Substitutions in a minibinder against a PadR family regulator

The target was the transcription regulator PadR N-terminal domain-containing protein from Eubacteriales.

Target sequence: MSTVNLLILGVLMEQPMNAYEMQKVMDSRYIKRWTKISTPSIYRNLVTLCDRGYIDGEVVKEGEMPQKTIYTINEKGKDYFFDLMEKCIDKPETVYLPFTAFIANIEKLDDATGKAMLDRLYQTFFDKAHRLEAVAKAPLVYQGTSVIDLNRRMYLLFCDWIKEFKENYYG

Starting minibinder sequence: PLDYDPEEFEELVRELRELKAEAEEAEGDEDAQEEIQERVDKAVLDFFGHNDSLQAQRDFKKFMDQ

Predicted starting complex, target first:
Amino acid sequence: MSTVNLLILGVLMEQPMNAYEMQKVMDSRYIKRWTKISTPSIYRNLVTLCDRGYIDGEVVKEGEMPQKTIYTINEKGKDYFFDLMEKCIDKPETVYLPFTAFIANIEKLDDATGKAMLDRLYQTFFDKAHRLEAVAKAPLVYQGTSVIDLNRRMYLLFCDWIKEFKENYYG
Amino acid sequence: PLDYDPEEFEELVRELRELKAEAEEAEGDEDAQEEIQERVDKAVLDFFGHNDSLQAQRDFKKFMDQ
Repeated sequence: MSTVNLLILGVLMEQPMNAYEMQKVMDSRYIKRWTKISTPSIYRNLVTLCDRGYIDGEVVKEGEMPQKTIYTINEKGKDYFFDLMEKCIDKPETVYLPFTAFIANIEKLDDATGKAMLDRLYQTFFDKAHRLEAVAKAPLVYQGTSVIDLNRRMYLLFCDWIKEFKENYYG
Repeated sequence: PLDYDPEEFEELVRELRELKAEAEEAEGDEDAQEEIQERVDKAVLDFFGHNDSLQAQRDFKKFMDQ
């Protein structure tokens, strides 16, 4: 159900770490580029997972360094992780594209306005695809770069479609 | 007594509430929303860089759940 919990538990399956380290791992994997996850949500969900008995928090202090809470996934947490993995694919949700509501109403705009708005929409998706181009080349495992590339290809598909629609509709 | 700085926590809460208001005002502006989210993330990371206790995390969760 929770994508954030699935991702947190997945990282903890690899090694114990504190919340700061978790945030850095997710940043290095560009997780925020393809899922809606925030630093506050990572901190909140770690506490929730600990309170629910899926991960264990151990307070440690190394010499003069500030104390840290190291989270470790436990056996109940591993079971929950695999349950979330199955639920993630069990009933894939329909993908809705909100911009298509604009397209469905485009006849209510004069031609100059409609063309200009299509150009802006094209450029928005082009910029989104471009932002992902360098990230898709990052030194990540294949499934990590592949998910980023999937999102890049999706935005390029939208660009191609908008160009074709504009040509056909106004043409 | 708390094992984190309560004045820094109050400042964090105040900043996050202001950023939430900015995000609500910028609804529909994805670039602005992304910039605001980066500022939220930095504020949280800066606080926990100095105040990474379990009690601070629990109090932060209580704030987030409101």

Every structure and binding outcome here was computed, and none was measured in an experiment.

1. Predicted affinity for the L45N/F48I/D52E mutant went down relative to the starting design, which stayed the baseline. In binder helix 2, L45 had rested against target Y20, Q23 and T39. Of these, asparagine kept only Y20, adding a hydrogen bond to target Y43, a ring that I48 still touched. Loop residue E52 engaged target N18, K68 and T69, which aspartate had only grazed, and the binder's L54 backbone also bonded to T69. Lost hydrophobic packing may have outweighed these gains.

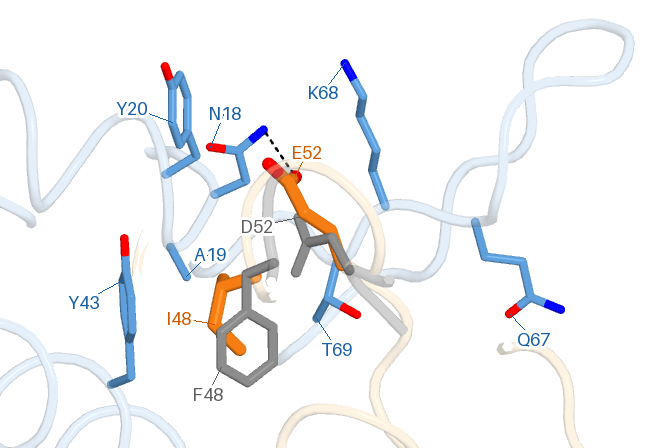
D52E and F48I near target N18, Y20, Y43, K68 and T69, with old side chains in gray, new ones in orange and target residues in blue. In every panel, a dashed line is a polar contact in that particular model; the text counts only contacts that most of the models share.

2. The D3Y/K61M mutant showed greatly reduced predicted binding. Binder loop residue D3 had hydrogen bonded to target Q67, and K61 in helix 3 had lain across target R44, V47 and T48. The mutant could not be placed reliably on the target, so there were no new contacts to compare, and neither substitution could be singled out.

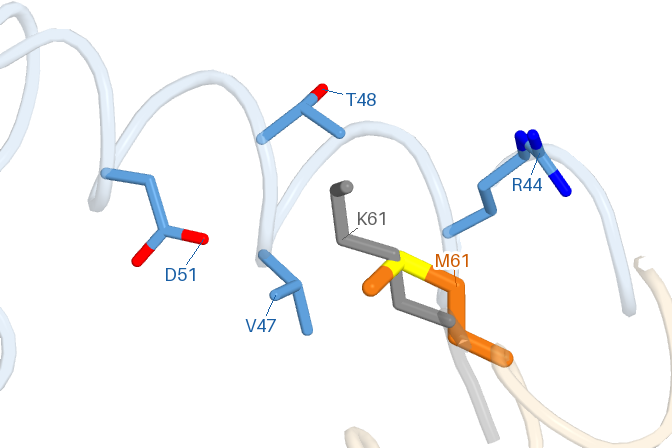
K61M with target R44, V47, T48 and D51.

3. With F48M, K61H and M64D in the binder, modelled binding fell sharply. No dependable bound arrangement emerged. In the baseline, F48 had touched target Y43, K61 had covered target R44, V47 and T48, and M64 in helix 3 had sat against target P40 and R44. Aspartate can look attractive beside an arginine, but it is short and costly to strip of water, so it may have been a poor cover for the proline.

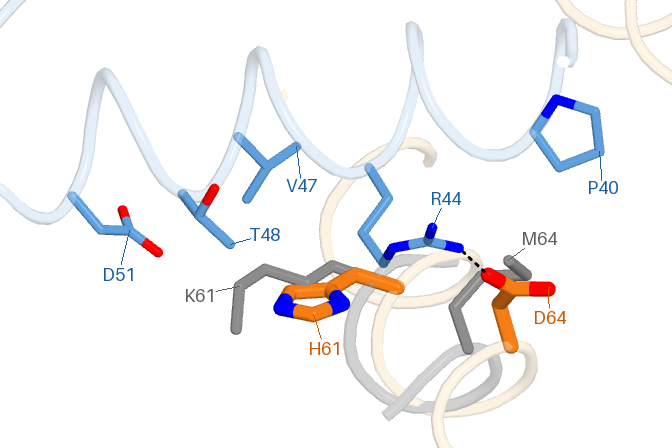
K61H and M64D with target P40, R44, V47, T48 and D51.

4. M64L made the design a better predicted binder. Leucine kept methionine's contacts with target P40 and R44, and a backbone hydrogen bond to R44 appeared. Farther away, binder D52 gained a hydrogen bond to the backbone of target T69. Leucine is similarly hydrophobic but less flexible, so it may have seated helix 3 more firmly. This mutant became the baseline.

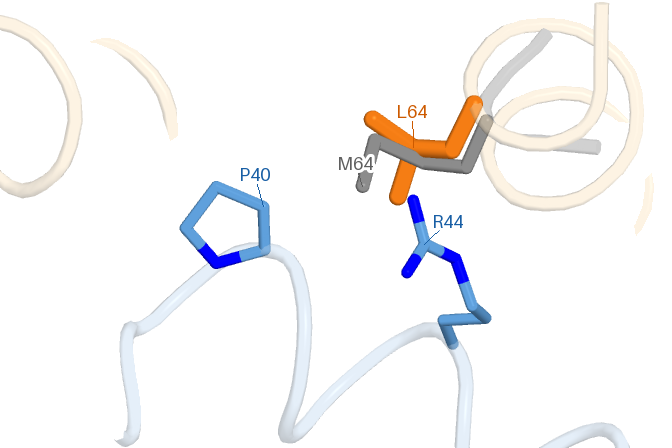
M64L with target P40 and R44.

5. According to the structural model, D3H/V44L/Q57I greatly decreased binding. Binder Q57 in helix 3 had leaned on target Y43 and Y71 and hydrogen bonded to the latter. Isoleucine, whose side chain cannot make that bond, touched Y43 and V47 instead. H3 found no lasting partner, while L44 in helix 2 kept valine's contacts with target T39, P40 and Y43. Binder D41 and L45 both let go of T39, however, suggesting a shift that new bonds to target Q23 and N18 did not offset.

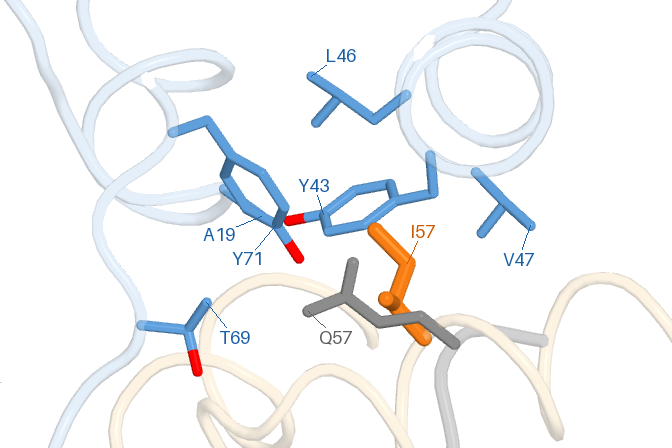
Q57I with target Y43, V47, T69 and Y71.

6. Predicted affinity for the F60Y mutant dropped steeply. This helix 3 residue lay against target P40 and Y43 both before and after, so the contacts did not explain the loss. One possibility is that the added hydroxyl entered a snug, nonpolar spot with no hydrogen bonding partner.

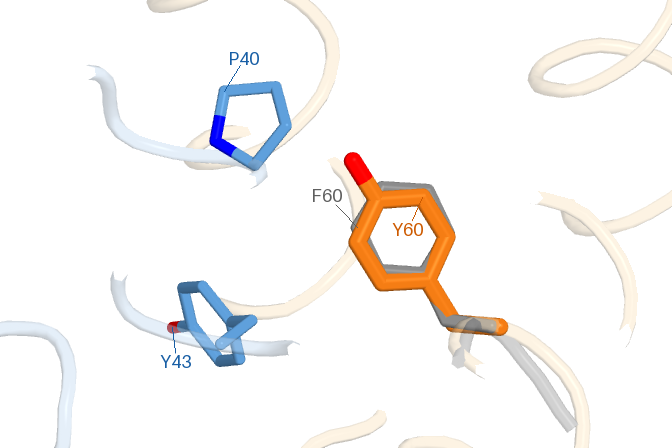
F60Y with target P40 and Y43.

7. The D41S/S53Y/L64D mutant showed much weaker computed binding. Its position on the target was too uncertain to interpret. Binder D41 in helix 2 had formed a salt bridge with target K32 and a hydrogen bond to the backbone of target T39, whereas loop residue S53 had only brushed target Q67 and T69. Losing the salt bridge and replacing the leucine over target P40 with a charge were both plausible causes.

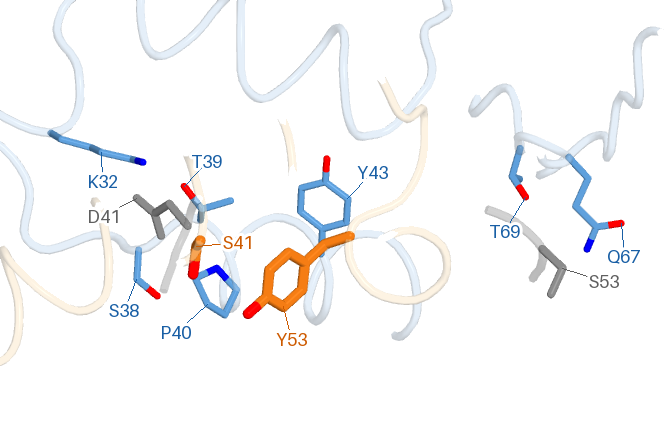
D41S and S53Y with target K32, T39, Q67 and T69.

8. With F48S alone, expected binding went down. Serine stayed in contact with target Y43 and added a hydrogen bond to it, while binder D52 and Q57 gained bonds to target N18 and T69, respectively. Binder L45 lost touch with target T39. The contacts gave no clear cause, but the extra hydrogen bonds evidently did not guarantee a better design.

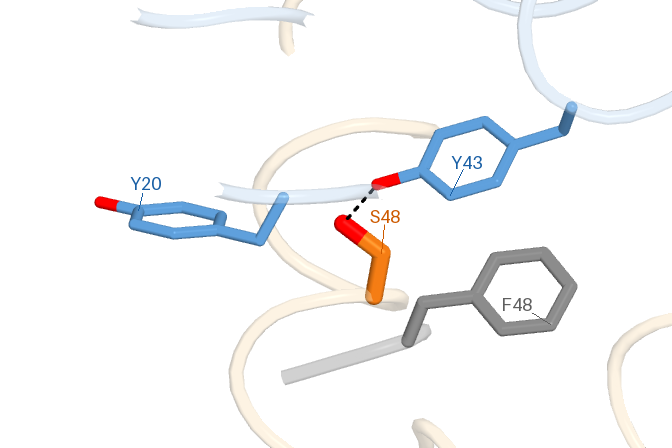
F48S with target Y20 and Y43.

9. E34I/G49A/D65W made the design a far worse predicted binder. Binder E34 in helix 2 and D65 in helix 3 had formed salt bridges with target R131 and R44, respectively. Isoleucine hardly reached R131, and tryptophan lay against R44 without balancing its charge. Binder position 49 remained marginal, Q57 picked up target V47, and L45 lost target Q23. Removing the acidic partners of the arginines seemed the likeliest cause.

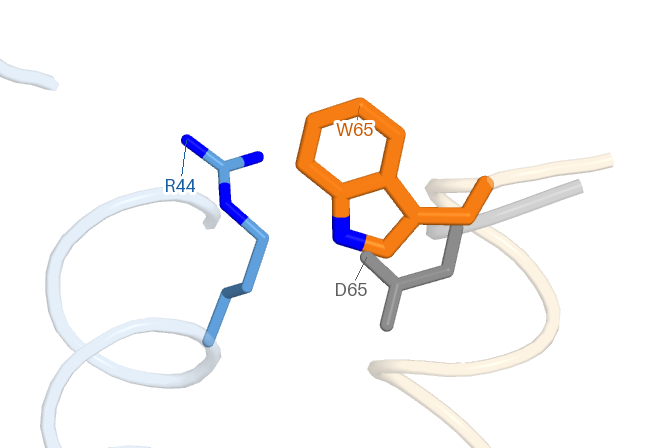
D65W with target R44.

10. In the model, E30K/S53R/L54E strongly decreased binding. Reversing the charge at position 30 in helix 2 broke the salt bridge with target K128. R53 reached target P66 and Q67 better than serine had, bonding to the Q67 backbone. But E54, at the start of helix 3, lost the backbone hydrogen bond that L54 had made to target T69, and binder D52 lost bonds to T69 too. Either disruption could have mattered.

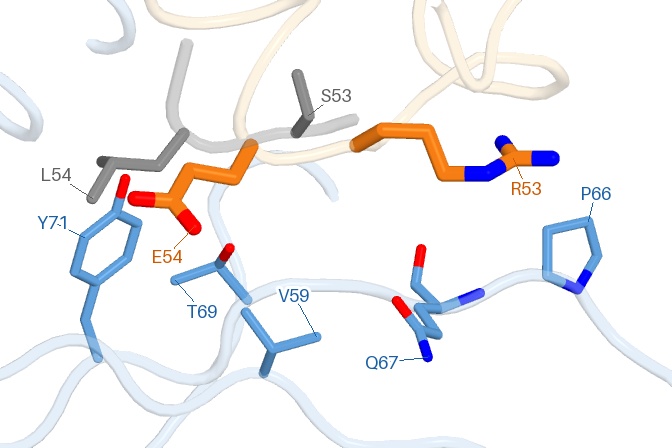
S53R and L54E with target V59, P66, Q67 and T69.

11. Predicted affinity for the E30D/Q57V/R58I mutant went far down. Aspartate kept the charge at position 30 but lost target K128, presumably for lack of reach. V57 gave up target Y71 for V47, as isoleucine had. In helix 3, R58 had formed a salt bridge with target D51, whereas I58 merely skimmed target V47. Each substitution thus removed a polar link, and their costs could not be separated.

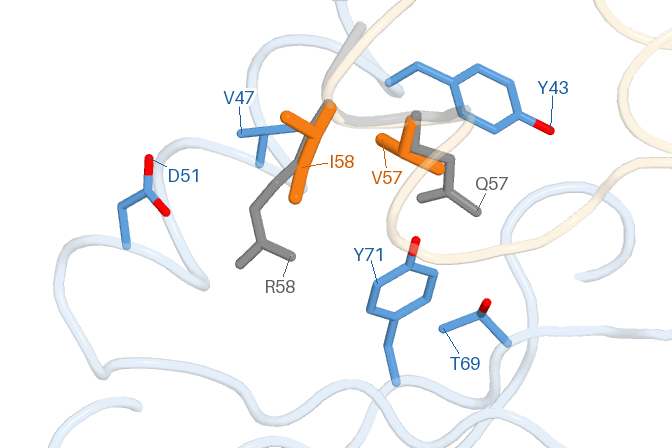
Q57V and R58I with target Y43, V47, D51 and Y71.

12. The P6V/F48G/L54M mutant showed improved predicted binding. M54 kept the backbone bond to target T69 and added packing against T69 and Y71, plausibly because methionine extends farther along that strand than leucine. Binder D52 also engaged target N18. Position 6 in helix 1 made no stable contact either way. Glycine gave up most of F48's contact with target Y43, binder Q57 also left that ring, and L45 left target T39. The phenyl ring was therefore dispensable in this combination, despite the F48S result. All three substitutions joined M64L in the baseline.

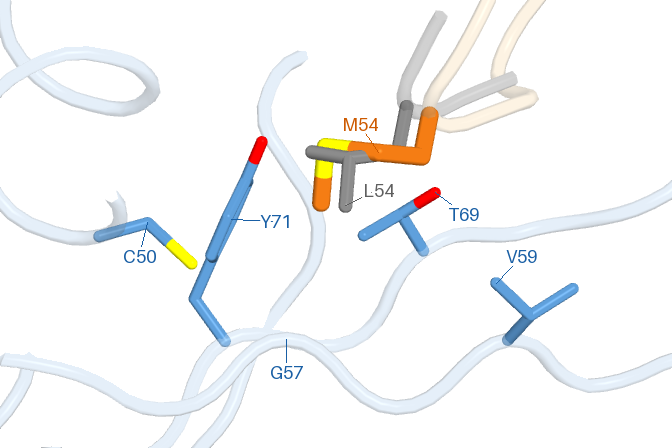
L54M with target V59, T69 and Y71.

13. With E18R and Q57Y, modelled binding stayed about the same. Position 18 in helix 1 remained out of steady contact. Y57 lost glutamine's hydrogen bond to target Y71 but spread across target A19, Y43 and Y71. Binder D3 and D52 gained bonds to target Q67, while D52 and M54 lost backbone bonds to target T69 and K61 left target T48. The gains and losses apparently cancelled, and the baseline was kept.

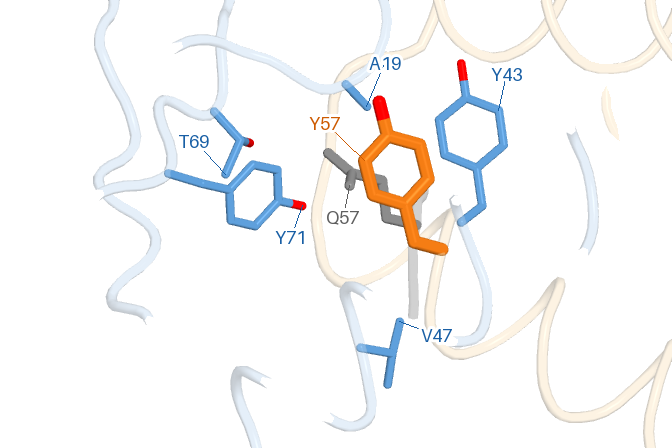
Q57Y with target A19, Y43 and Y71.

14. V40A/S53N/F60A made the design a much poorer predicted binder. No trustworthy complex was obtained. Binder V40 in helix 2 and F60 had both pressed on target P40, with F60 also meeting target Y43, while S53 had been peripheral. Trimming both hydrophobic residues to alanine probably left a gap around the proline and may have loosened the binder's own helices.

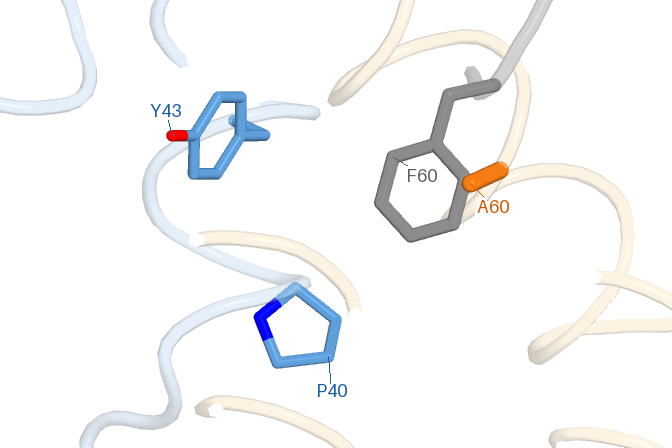
F60A, laid onto the baseline's pose, with target P40 and Y43.

15. According to the calculations, D52L/Q57E/L64N greatly decreased binding. The mutant had no well-defined placement, leaving only the old contacts as a guide. D52 had tied the binder loop to target N18, K68 and T69, partly through side-chain hydrogen bonds that leucine cannot make. Q57E put a charge where a neutral amide had bonded to target Y71, and L64N made the residue over target P40 polar. Any of these could have contributed.

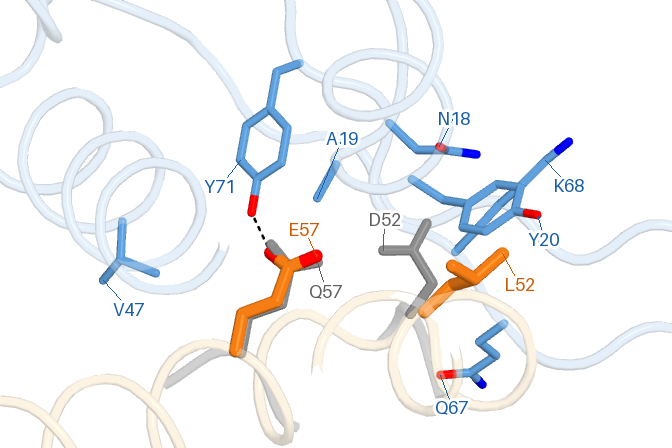
D52L and Q57E with target N18, K68 and Y71.

16. Predicted affinity for the E34D/L45I/Q57G mutant fell a long way. Its new contacts could not be read with confidence. E34 had paired with target R131, L45 had nestled against target Y20, Q23 and K24, and Q57 had bonded to target Y71. The first two substitutions looked conservative but altered reach and branching, while glycine removed the amide and may have destabilized helix 3.

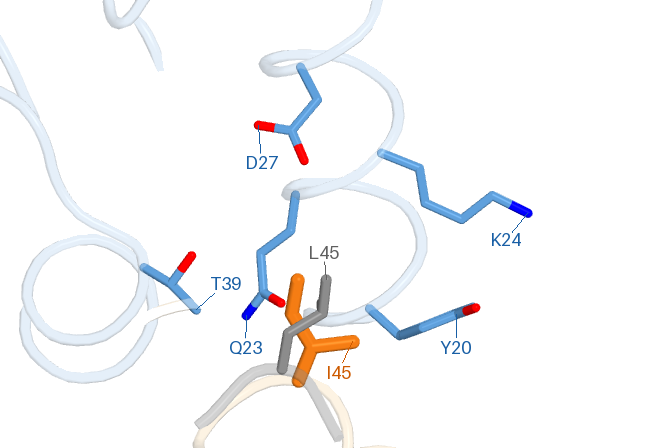
L45I with target Y20, Q23 and K24.

17. The V13K/F60L mutant showed stronger computed binding. Position 13 in helix 1 had no stable target contact before or after. L60 kept target Y43 but no longer touched P40, so added contact did not explain the gain. Leucine may have fitted this spot more comfortably than an aromatic ring, though an indirect effect of K13 could not be excluded. Both substitutions were carried into the baseline.

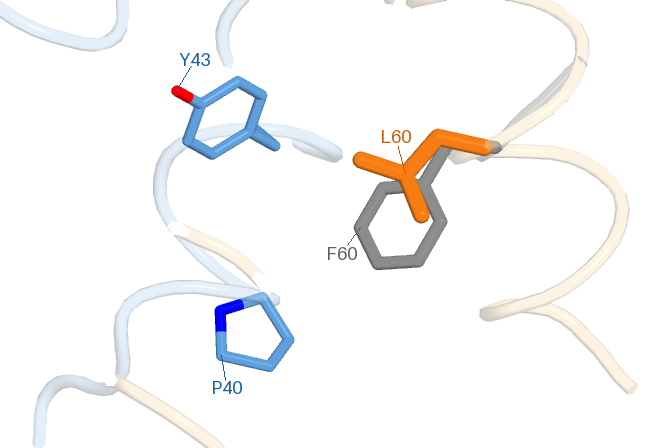
F60L with target P40 and Y43.

18. With E34D, D41N and K61R, expected binding went down. The shorter D34 lost target R131, and neutral N41 kept its hold on target T39 but lost the salt bridge with target K32. Like lysine, R61 lay along target R44 and V47, and it added a hydrogen bond to T48 and a salt bridge with D51. Those gains apparently did not repay the losses in helix 2, and the baseline stood.

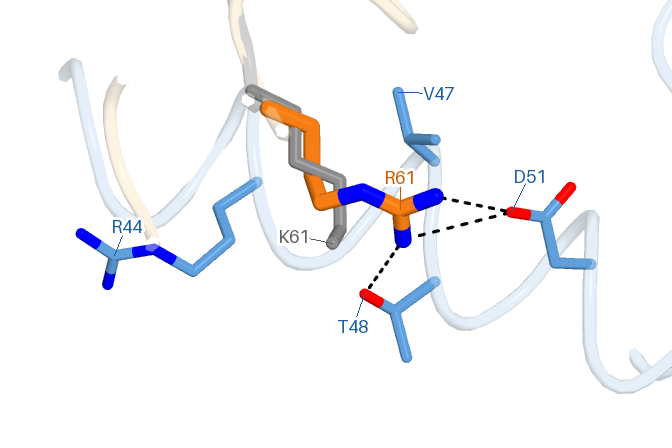
K61R with target R44, V47, T48 and D51.

The best design overall was mutant 17, carrying P6V, V13K, F48G, L54M, F60L and M64L. Its predicted binding was far better than that of the start, and its interface was modelled with confidence.

Final sequence: PLDYDVEEFEELKRELRELKAEAEEAEGDEDAQEEIQERVDKAVLDFGGHNDSMQAQRDLKKFLDQ

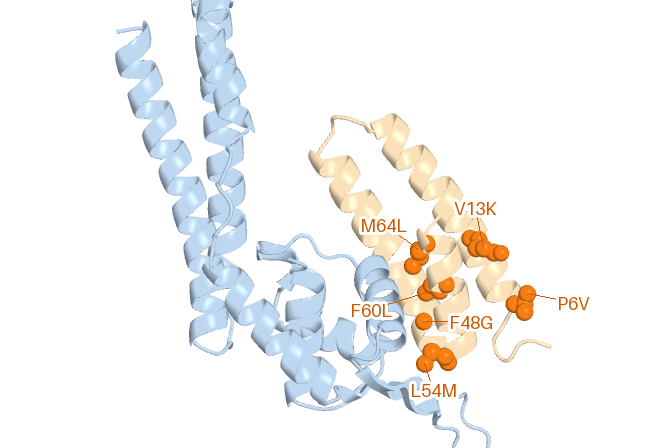
The whole final complex, with the target in pale blue, the binder in pale orange and the side chains that differ from the start as orange spheres.

Against this target, the predictions favored a hydrophobic center, with binder V40, V44, L60 and L64 covering the patch around target P40 and Y43, and L45 against target Y20 and Q23. Leucine at 64 was the only improvement isolated as a single substitution. Leucine at 60 was part of an improved mutant, whereas tyrosine there was enough to cause a large predicted loss. Position 48 depended on context and did not always need a large side chain.

Beside that center, the predictions favored hydrogen bonds from binder D52 to target N18 and T69, with M54 bonding to T69 through its backbone and resting on target Y71. Position 57 fared best with side chains that kept contact with Y71, namely glutamine or tyrosine. The favored charge pairs were binder E30, E34 and D41 with target K128, R131 and K32, respectively, and binder R58 with target D51.

The predictions argued against shortening those glutamates to aspartate, removing or reversing the paired charges, placing a polar residue at 64, or cutting 40 and 60 back to alanine. These warnings came from combined substitutions, so each is less certain than a single-site result.